User: The target is a DUF4314 domain-containing protein from Ruminococcus, and the binder is an antibody Fv, with H: marking heavy-chain residues, L: light-chain residues, and numbering sequential along each chain.
Target sequence: MMDSITVGAKIKLNDAGTYSEKPVGSTATIIYIDEHDMVYVEWSDGKLSSYSEGQLRKSFVPAIA
Starting antibody, heavy then light variable domain: VH: EVQLVESGGGLVKPGGSLKLSCAASGFSIEAASMSWVRQSPEKRLEWVAEVQPDDDKKYYPDTLTGRFTISRDNAKNTLYLEMTSLRSEDTAMYYCASFEHVVDYWGQGTLVTVSA VL: DIVMTQSPSSLAVSVGEKVTMSCRSSQSSGDRSNGNIGVAWFQQKPGQSPKMLIYWNKYRSSGVPDRFTGSGSGTDFTLTISSVQAEDLAVYYCKQSSSVRTFGGGTKLEIK
Every structure here is a model, and every effect on binding is a computational call, based on how a structure prediction model scores the interface, not a measurement. The starting antibody is the first reference. What does L:D31N/L:R32K/L:S98G do?

Reply: Two of these residues are in CDR-L1. L:Asp31 lies against the target's Glu35, negative beside negative, while L:Arg32 touches Glu35 and forms a salt bridge with Asp37. In CDR-L3, L:Ser98 hydrogen-bonds to Tyr32 and pairs backbone to backbone with Glu35.

Predicted affinity rises, so all three edits enter the reference. L:Asn31 and L:Lys32 now each make a backbone hydrogen bond to Glu35, and the lysine keeps the salt bridge with Asp37. L:Gly98 only grazes Tyr40. Removing a like charge beside Glu35 probably helps, but the edits come together and none can claim the gain.

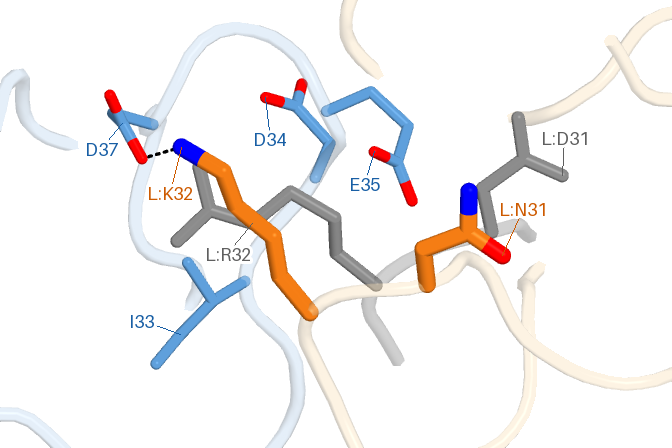
L:D31N and L:R32K near target residues Ile33, Asp34, Glu35 and Asp37, with the old side chains gray, the new ones orange and the target blue. Only one of the repeated predictions is pictured each time, with dashes for its possible hydrogen bonds; a bond that most other predictions lack is treated as absent in the text.

User: Next, H:Q52Y on its own?

Reply: H:Gln52 is in CDR-H2, where its side chain lies against the target's Met38.

This step is predicted to be harmful, and glutamine stays. The model doesn't place the tyrosine variant reliably, so there are no new contacts to read. A larger, aromatic side chain may simply fit poorly here, though that is a guess from size alone.

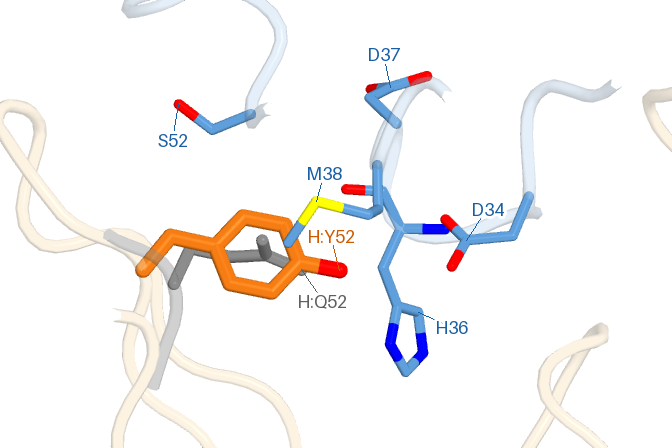
H:Q52Y near target residues Asp34, His36, Asp37, Met38 and Ser52.

User: What about H:K57Y/L:N36H/L:Y59N/L:R101I?

Reply: H:Lys57, in CDR-H2, comes just within reach of Asp37, and L:Asn36, in CDR-L1, just reaches Tyr32. L:Tyr59, in CDR-L2, rests on Leu48, and L:Arg101, in CDR-L3, lies against His36.

The variant is far inferior by the score, and the reference is unchanged. Its modelled pose is too uncertain to interpret. Two of the edits remove positive charge facing a target surface that carries Asp34, Glu35 and Asp37, which is a plausible cost, but four changes at once can't be separated.

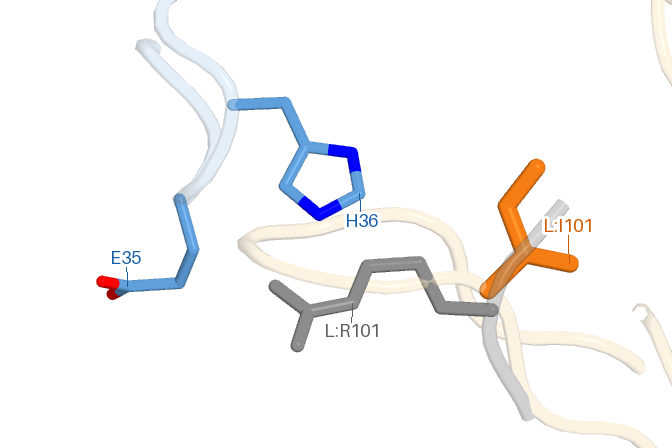
L:R101I near target residues Glu35 and His36, with the variant laid onto the earlier design's pose.

User: And H:F99H?

Reply: H:Phe99 is in CDR-H3 and has only a marginal contact with the target's Ser50.

The edit is predicted to bind better, and it joins the reference. H:His99 itself has no lasting contact in the model. The gains are nearby and across the interface: the side chain of H:His101 hydrogen-bonds to the backbone of Ser50 and touches Tyr51, and L:Asn34 settles against Val7. Since this is a single edit, the gain belongs to it. Perhaps the more polar histidine lets the loop settle differently, but the contacts show only the result.

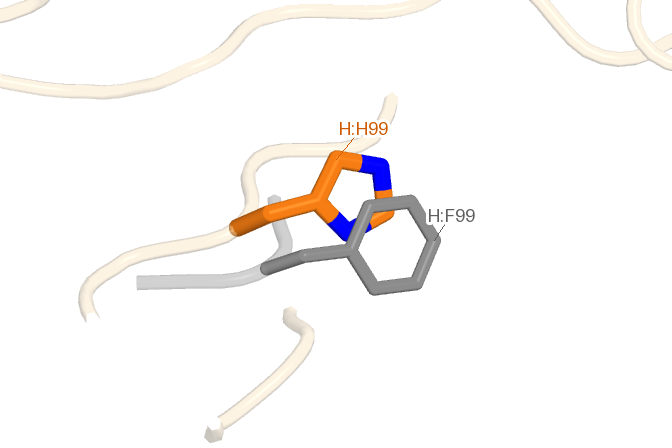
H:F99H in the heavy chain's third loop, where no target residue is close enough to be drawn.

User: How does H:S33Y/L:G35Q/L:N36E fare?

Reply: All three old residues touch the target lightly: H:Ser33, in CDR-H1, at Met38; L:Gly35, in CDR-L1, at Val7, Ile31 and Tyr32; and its neighbor L:Asn36 at Tyr32.

Computed binding goes down, so the reference keeps its serine, glycine and asparagine. Yet the new side chains do find partners. H:Tyr33 lies against Met38, and L:Gln35 reaches Val7 and Tyr32. Meanwhile H:Asp54 loses its packing against Lys58, H:Val102 leaves Leu48, and L:Gly30 drops a backbone hydrogen bond to Tyr32. Those losses may outweigh the local gains; which edit causes them is unclear.

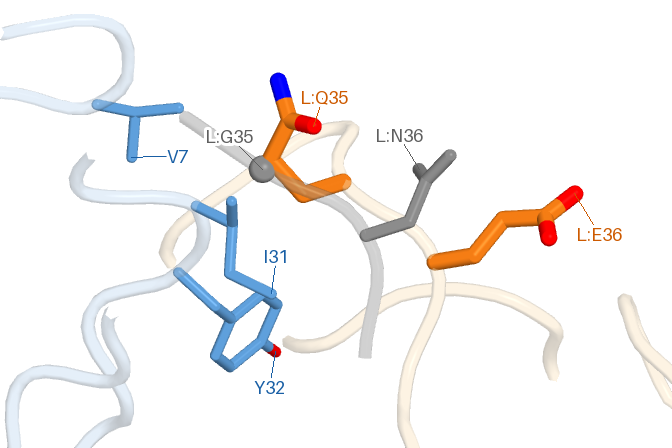
L:G35Q and L:N36E near target residues Val7, Ile31 and Tyr32.

User: What does L:S99K do alone?

Reply: L:Ser99, in CDR-L3, has a slight contact with the target's Tyr40.

Against the reference, this one is predicted to bind worse, and serine remains. L:Lys99 does gain a hydrogen bond to His36, but through its backbone, not its charged side chain. Elsewhere, H:Asp54 no longer packs against Lys58, and L:Gly30 and L:Ser33 lose hydrogen bonds to Tyr32 and to the backbone of Ile33. In this setting, the one new bond seems not to repay those losses.

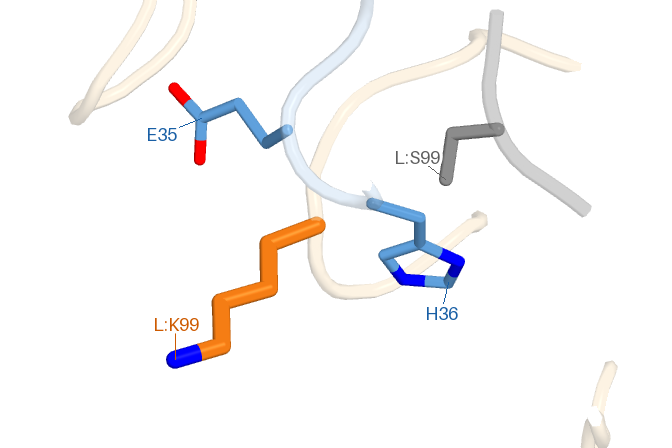
L:S99K near target residues Glu35 and His36, with the old binder laid onto the new pose.

User: Then H:P53H/L:N34H/L:G35A/L:Y59R?

Reply: H:Pro53, in CDR-H2, sits against Ser52 and Gln55. L:Asn34 lies on Val7, L:Gly35 lightly touches Val7, Ile31 and Tyr32, and L:Tyr59 covers Leu48.

Predicted affinity falls sharply, and none of the four is kept. New contacts do form: H:His53 meets Met38 and hydrogen-bonds to the backbone of Ser50, L:His34 moves to Ile33, and L:Arg59 forms a salt bridge with Glu42. But H:Asp54 loses its salt bridge with Lys58, and H:Ala31 loses its backbone hydrogen bond to Gln55. Losing a charge pair is a likely part of the cost, whichever edit is behind it.

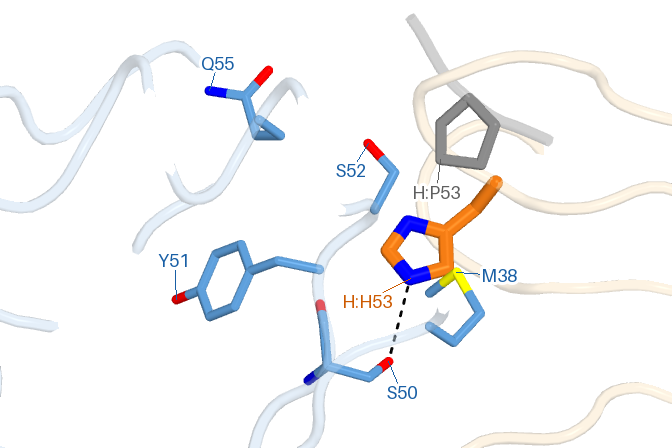
H:P53H near target residues Met38, Ser50, Tyr51, Ser52 and Gln55.

User: What happens with H:Y59N/L:S29W/L:N34L/L:G98W?

Reply: H:Tyr59, in CDR-H2, rests on His36. L:Ser29 just meets Tyr32, L:Asn34 lies on Val7, and L:Gly98 gives a backbone hydrogen bond to Tyr40.

By the score this is far inferior, and the reference holds. The model gives no dependable placement for the variant. Two tryptophans replacing serine and glycine add a great deal of bulk, which may be hard to accommodate, but the combination hides each edit's share.

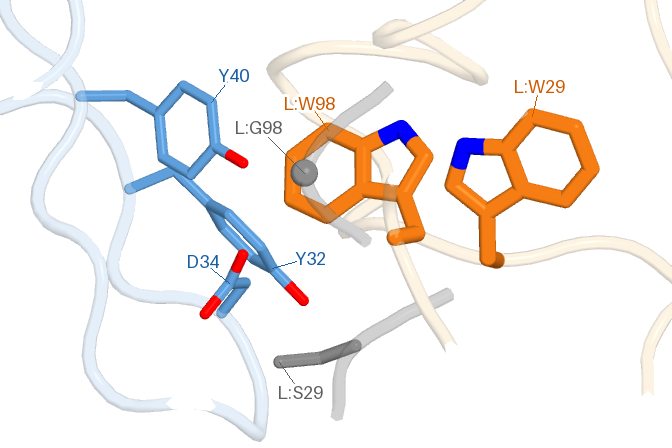
L:G98W and L:S29W near target residues Tyr32, Asp34 and Tyr40.

User: And H:D54Y/H:Y59K/L:W56F?

Reply: H:Asp54 packs against Lys58 and forms a salt bridge with it. H:Tyr59 lies on His36. L:Trp56, in CDR-L2, covers a broad patch of Ile31, Tyr32, Tyr40 and Leu48.

This step is predicted to be strongly harmful, so all three original residues stay. The new pose is again too uncertain to read. H:D54Y certainly removes the negative charge that pairs with Lys58, which probably hurts, though the other two edits may matter as much.

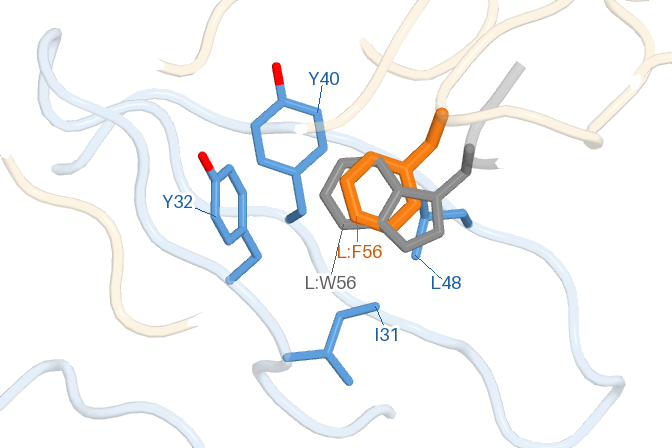
L:W56F near target residues Ile31, Tyr32, Tyr40 and Leu48.

User: Does H:E50D/L:G30N/L:G98Y change the picture?

Reply: H:Glu50, in CDR-H2, hydrogen-bonds to His36 and packs against it. L:Gly30 and L:Gly98 contribute backbone hydrogen bonds, to Tyr32 and Tyr40 respectively.

Computed binding drops by a large margin, and the reference is untouched. No trustworthy contacts can be read for the variant. Aspartate is shorter than glutamate and may not reach His36 as well, but side chains were also added at two glycines, so the cause stays open.

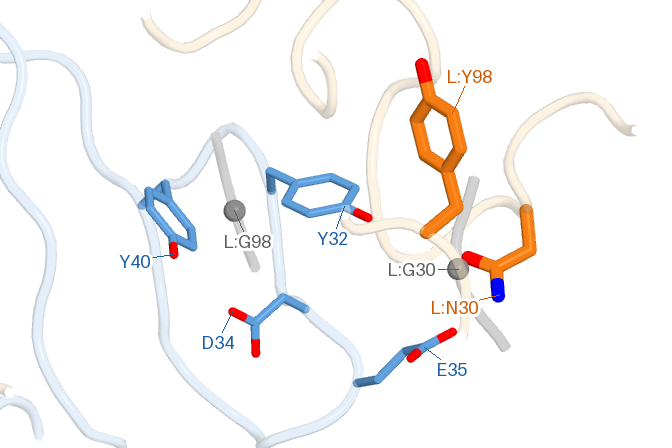
L:G98Y and L:G30N near target residues Tyr32, Asp34, Glu35 and Tyr40, with the variant laid onto the earlier design's pose.

User: What about H:P53N by itself?

Reply: H:Pro53 still sits against the target's Ser52 and Gln55.

Asparagine here is predicted to bind worse, so proline is retained. H:Asn53 gains a hydrogen bond to Ser52 but loses the packing against Gln55, and H:Ala31 loses its backbone hydrogen bond to that same residue. The polar gain probably doesn't cover the lost hold on Gln55.

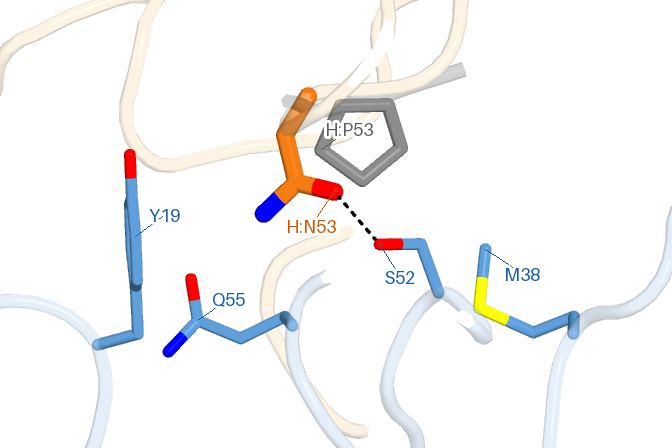
H:P53N near target residues Tyr19, Met38, Ser52 and Gln55.

User: Next is H:D54E/H:H101N/L:S61A/L:S97N.

Reply: H:Asp54 holds Lys58 by a salt bridge. H:His101 touches Tyr19, Ser49 and Tyr51 and hydrogen-bonds to the backbone of Ser50. L:Ser61 has no lasting contact, and L:Ser97 only skims Tyr40.

The set is superior by the score, and all four edits are carried forward. H:Glu54 keeps the salt bridge, adds a hydrogen bond to Tyr19, and packs against Gly54, Gln55 and Lys58. H:Asn101 adds a hydrogen bond to Ser49 and keeps the one to Ser50. H:Tyr59 also gains a hydrogen bond to Asp37. Glutamate's extra length with the same charge likely helps it reach more of the target, though the gain belongs to the set.

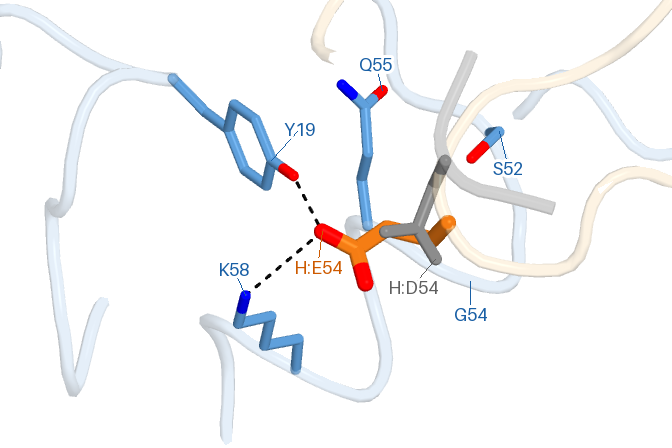
H:D54E near target residues Tyr19, Ser52, Gly54, Gln55 and Lys58.

User: How does L:S33D/L:G98Y/L:V100I compare?

Reply: L:Ser33 lies against Tyr32, L:Gly98 makes a backbone hydrogen bond to Tyr32, and L:Val100 has light contact with Glu35 and His36.

Predicted affinity falls, and the reference stands. L:Tyr98 looks busy, touching Tyr32 and Glu35 and hydrogen-bonding to Glu35. But L:Asp33 keeps only a faint contact with Val7, L:Ile100 has none that lasts, and backbone hydrogen bonds from L:Gly30 and L:Asn31 disappear, as does the one between H:Tyr59 and Asp37. The scattered losses probably outweigh what the tyrosine gains.

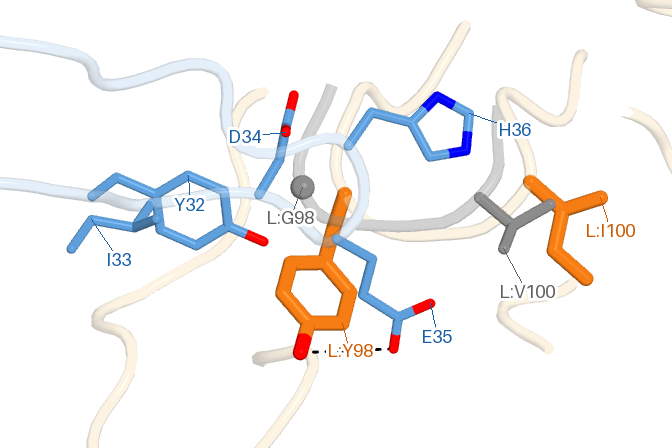
L:G98Y and L:V100I near target residues Tyr32, Ile33, Asp34, Glu35 and His36.

User: And H:Y59N/L:G30L/L:I37V?

Reply: H:Tyr59 packs against His36, hydrogen-bonds to its backbone, and also hydrogen-bonds to Asp37. L:Gly30 has its backbone bond to Tyr32, and L:Ile37, in CDR-L1, lies on Tyr32.

This is predicted to bind much worse, so nothing changes in the reference. H:Asn59 still touches His36 but loses both hydrogen bonds. L:Leu30 has no lasting contact, L:Val37 barely reaches Tyr32, and H:Glu54 loses its bond to Tyr19. The smaller, non-aromatic asparagine is probably a poor stand-in for tyrosine, but it is not tested alone.

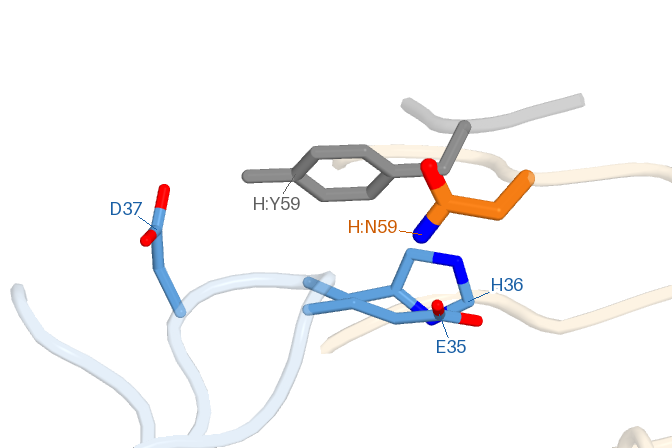
H:Y59N near target residues Glu35, His36 and Asp37.

User: What of H:E54L/L:I37D/L:Y59N/L:R101G?

Reply: H:Glu54 bonds to Tyr19 and Lys58. L:Ile37 covers Tyr32, L:Tyr59 hydrogen-bonds to the backbone of Gly46, and L:Arg101 pairs with Asp34 while resting on His36.

Computed binding goes down by a wide margin; all four originals remain. H:Leu54 touches only Gln55, L:Gly101 has no lasting contact, and L:Asp37 and L:Asn59 make only light ones. Two salt bridges vanish with the charged side chains that made them, a likely major cost, though the other edits may add to it.

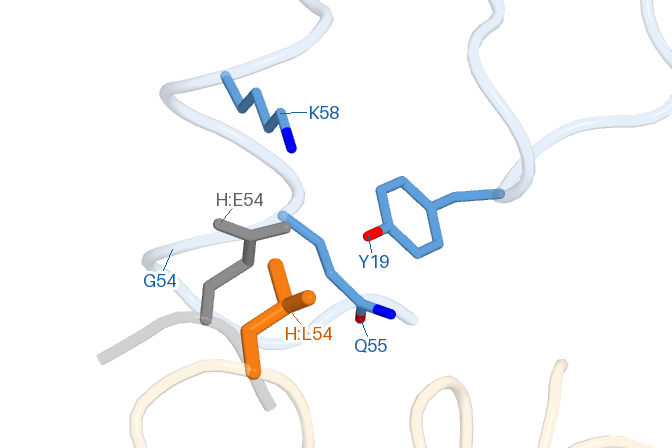
H:E54L near target residues Tyr19, Gly54, Gln55 and Lys58.

User: Would H:E54D/L:G30Y/L:G35Q do any better?

Reply: The old residues are H:Glu54, with its links to Tyr19 and Lys58; L:Gly30, with its backbone bond to Tyr32; and L:Gly35, which skirts Ile31 and Tyr32.

The step is inferior by the score, and the reference keeps its glutamate and both glycines. H:Asp54 holds the salt bridge with Lys58 and hydrogen-bonds to the backbone of Gln55, but loses Tyr19. L:Tyr30 finds Asp34 and Glu35, and L:Gln35 finds Val7 and Tyr32. Aspartate's shorter reach may explain the loss of Tyr19; the rest of the drop can't be assigned.

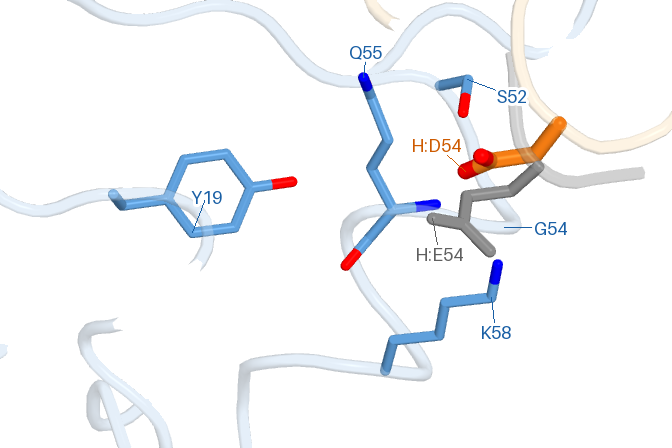
H:E54D near target residues Tyr19, Ser52, Gly54, Gln55 and Lys58.

User: What does L:R101K do?

Reply: L:Arg101 makes a salt bridge with the target's Asp34 and packs against His36.

Lysine is predicted to be harmful here, and arginine stays. Although the positive charge is kept, L:Lys101 only brushes His36 and makes no salt bridge with Asp34. H:Tyr59 also loses its hydrogen bond to Asp37. Positive charge alone seems not to be enough at this position; arginine's larger head group probably suits it better.

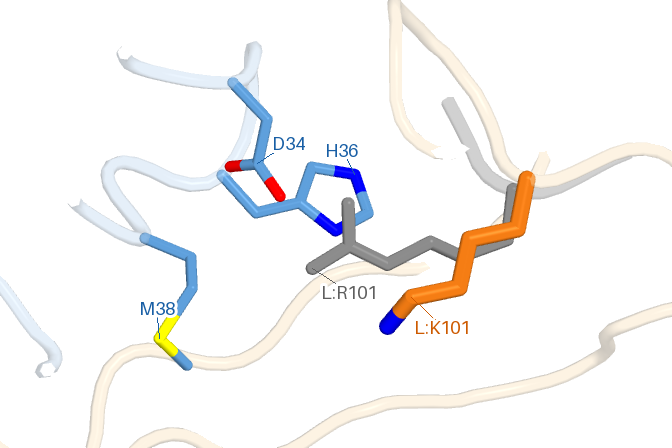
L:R101K near target residues Asp34, His36 and Met38.

User: And H:S33Y/L:K32R/L:S99K?

Reply: H:Ser33 now rests on Met38. L:Lys32 touches Glu35 and pairs with Asp37, and L:Ser99 has slight contact with Asp34 and Glu35.

Together they are predicted to be helpful, and all three enter the reference. H:Tyr33 hydrogen-bonds to the backbone of His36, Asp37 and Met38. L:Arg32 forms salt bridges with both Asp37 and Glu53 and hydrogen-bonds to the backbone of Ile5. L:Lys99 makes a backbone hydrogen bond to His36. Arginine's fit with two acidic residues is a likely contributor, but the edits aren't separated. H:S33Y and L:S99K each appear in an earlier step that scores worse, so their value seems to depend on context.

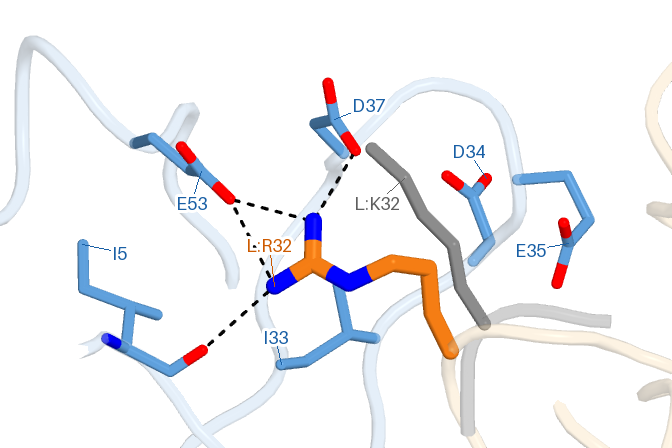
L:K32R near target residues Ile5, Ile33, Asp34, Glu35, Asp37 and Glu53.

User: So which design is best overall, and what does this target want from a binder?

Reply: The best is the reference after that last step, predicted to bind far better than the starting antibody.
Final antibody, heavy then light variable domain: VH: EVQLVESGGGLVKPGGSLKLSCAASGFSIEAAYMSWVRQSPEKRLEWVAEVQPEDDKKYYPDTLTGRFTISRDNAKNTLYLEMTSLRSEDTAMYYCASHENVVDYWGQGTLVTVSA VL: DIVMTQSPSSLAVSVGEKVTMSCRSSQSSGNRSNGNIGVAWFQQKPGQSPKMLIYWNKYRASGVPDRFTGSGSGTDFTLTISSVQAEDLAVYYCKQNGKVRTFGGGTKLEIK

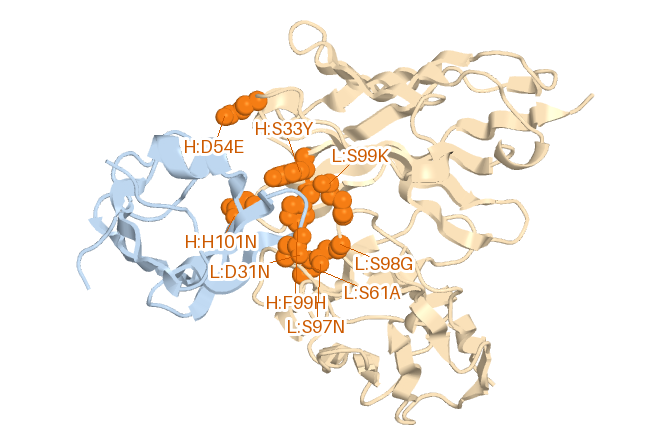
The whole final complex, with the target pale blue, the binder pale orange, and side chains that differ from the start shown as orange spheres.

The predictions favor matching charge on two sides. On the heavy chain, position 54 wants an acid for Lys58, preferably glutamate, which also reaches Tyr19; aspartate, tyrosine and leucine all sit in sets that lose to it or to aspartate. On the light chain, position 101 wants arginine for Asp34 and His36, and even lysine alone scores worse. Position 32 wants a positive side chain facing Asp37. Asparagine at 31 avoids setting a negative charge beside Glu35.

Around His36, the predictions favor keeping H:Glu50 and H:Tyr59, though their replacements are tried only in groups. H:Gln52 and H:Pro53 are better supported, since single replacements score worse. H:Tyr33 and L:Lys99 are useful in the final context, not reliably elsewhere. H:His99 is a gain on its own, and H:Asn101 serves Ser49 and Ser50 in the final model.

L:Trp56 and L:Tyr59 give aromatic cover over Tyr32 and its neighbors, and are best left alone. So are the glycines at L:30, L:35 and L:98: every set adding a side chain there scores worse, though never in isolation. Above all, be wary of trading an established charge pair or hydrogen bond for a new contact, because several losing variants gain contacts too.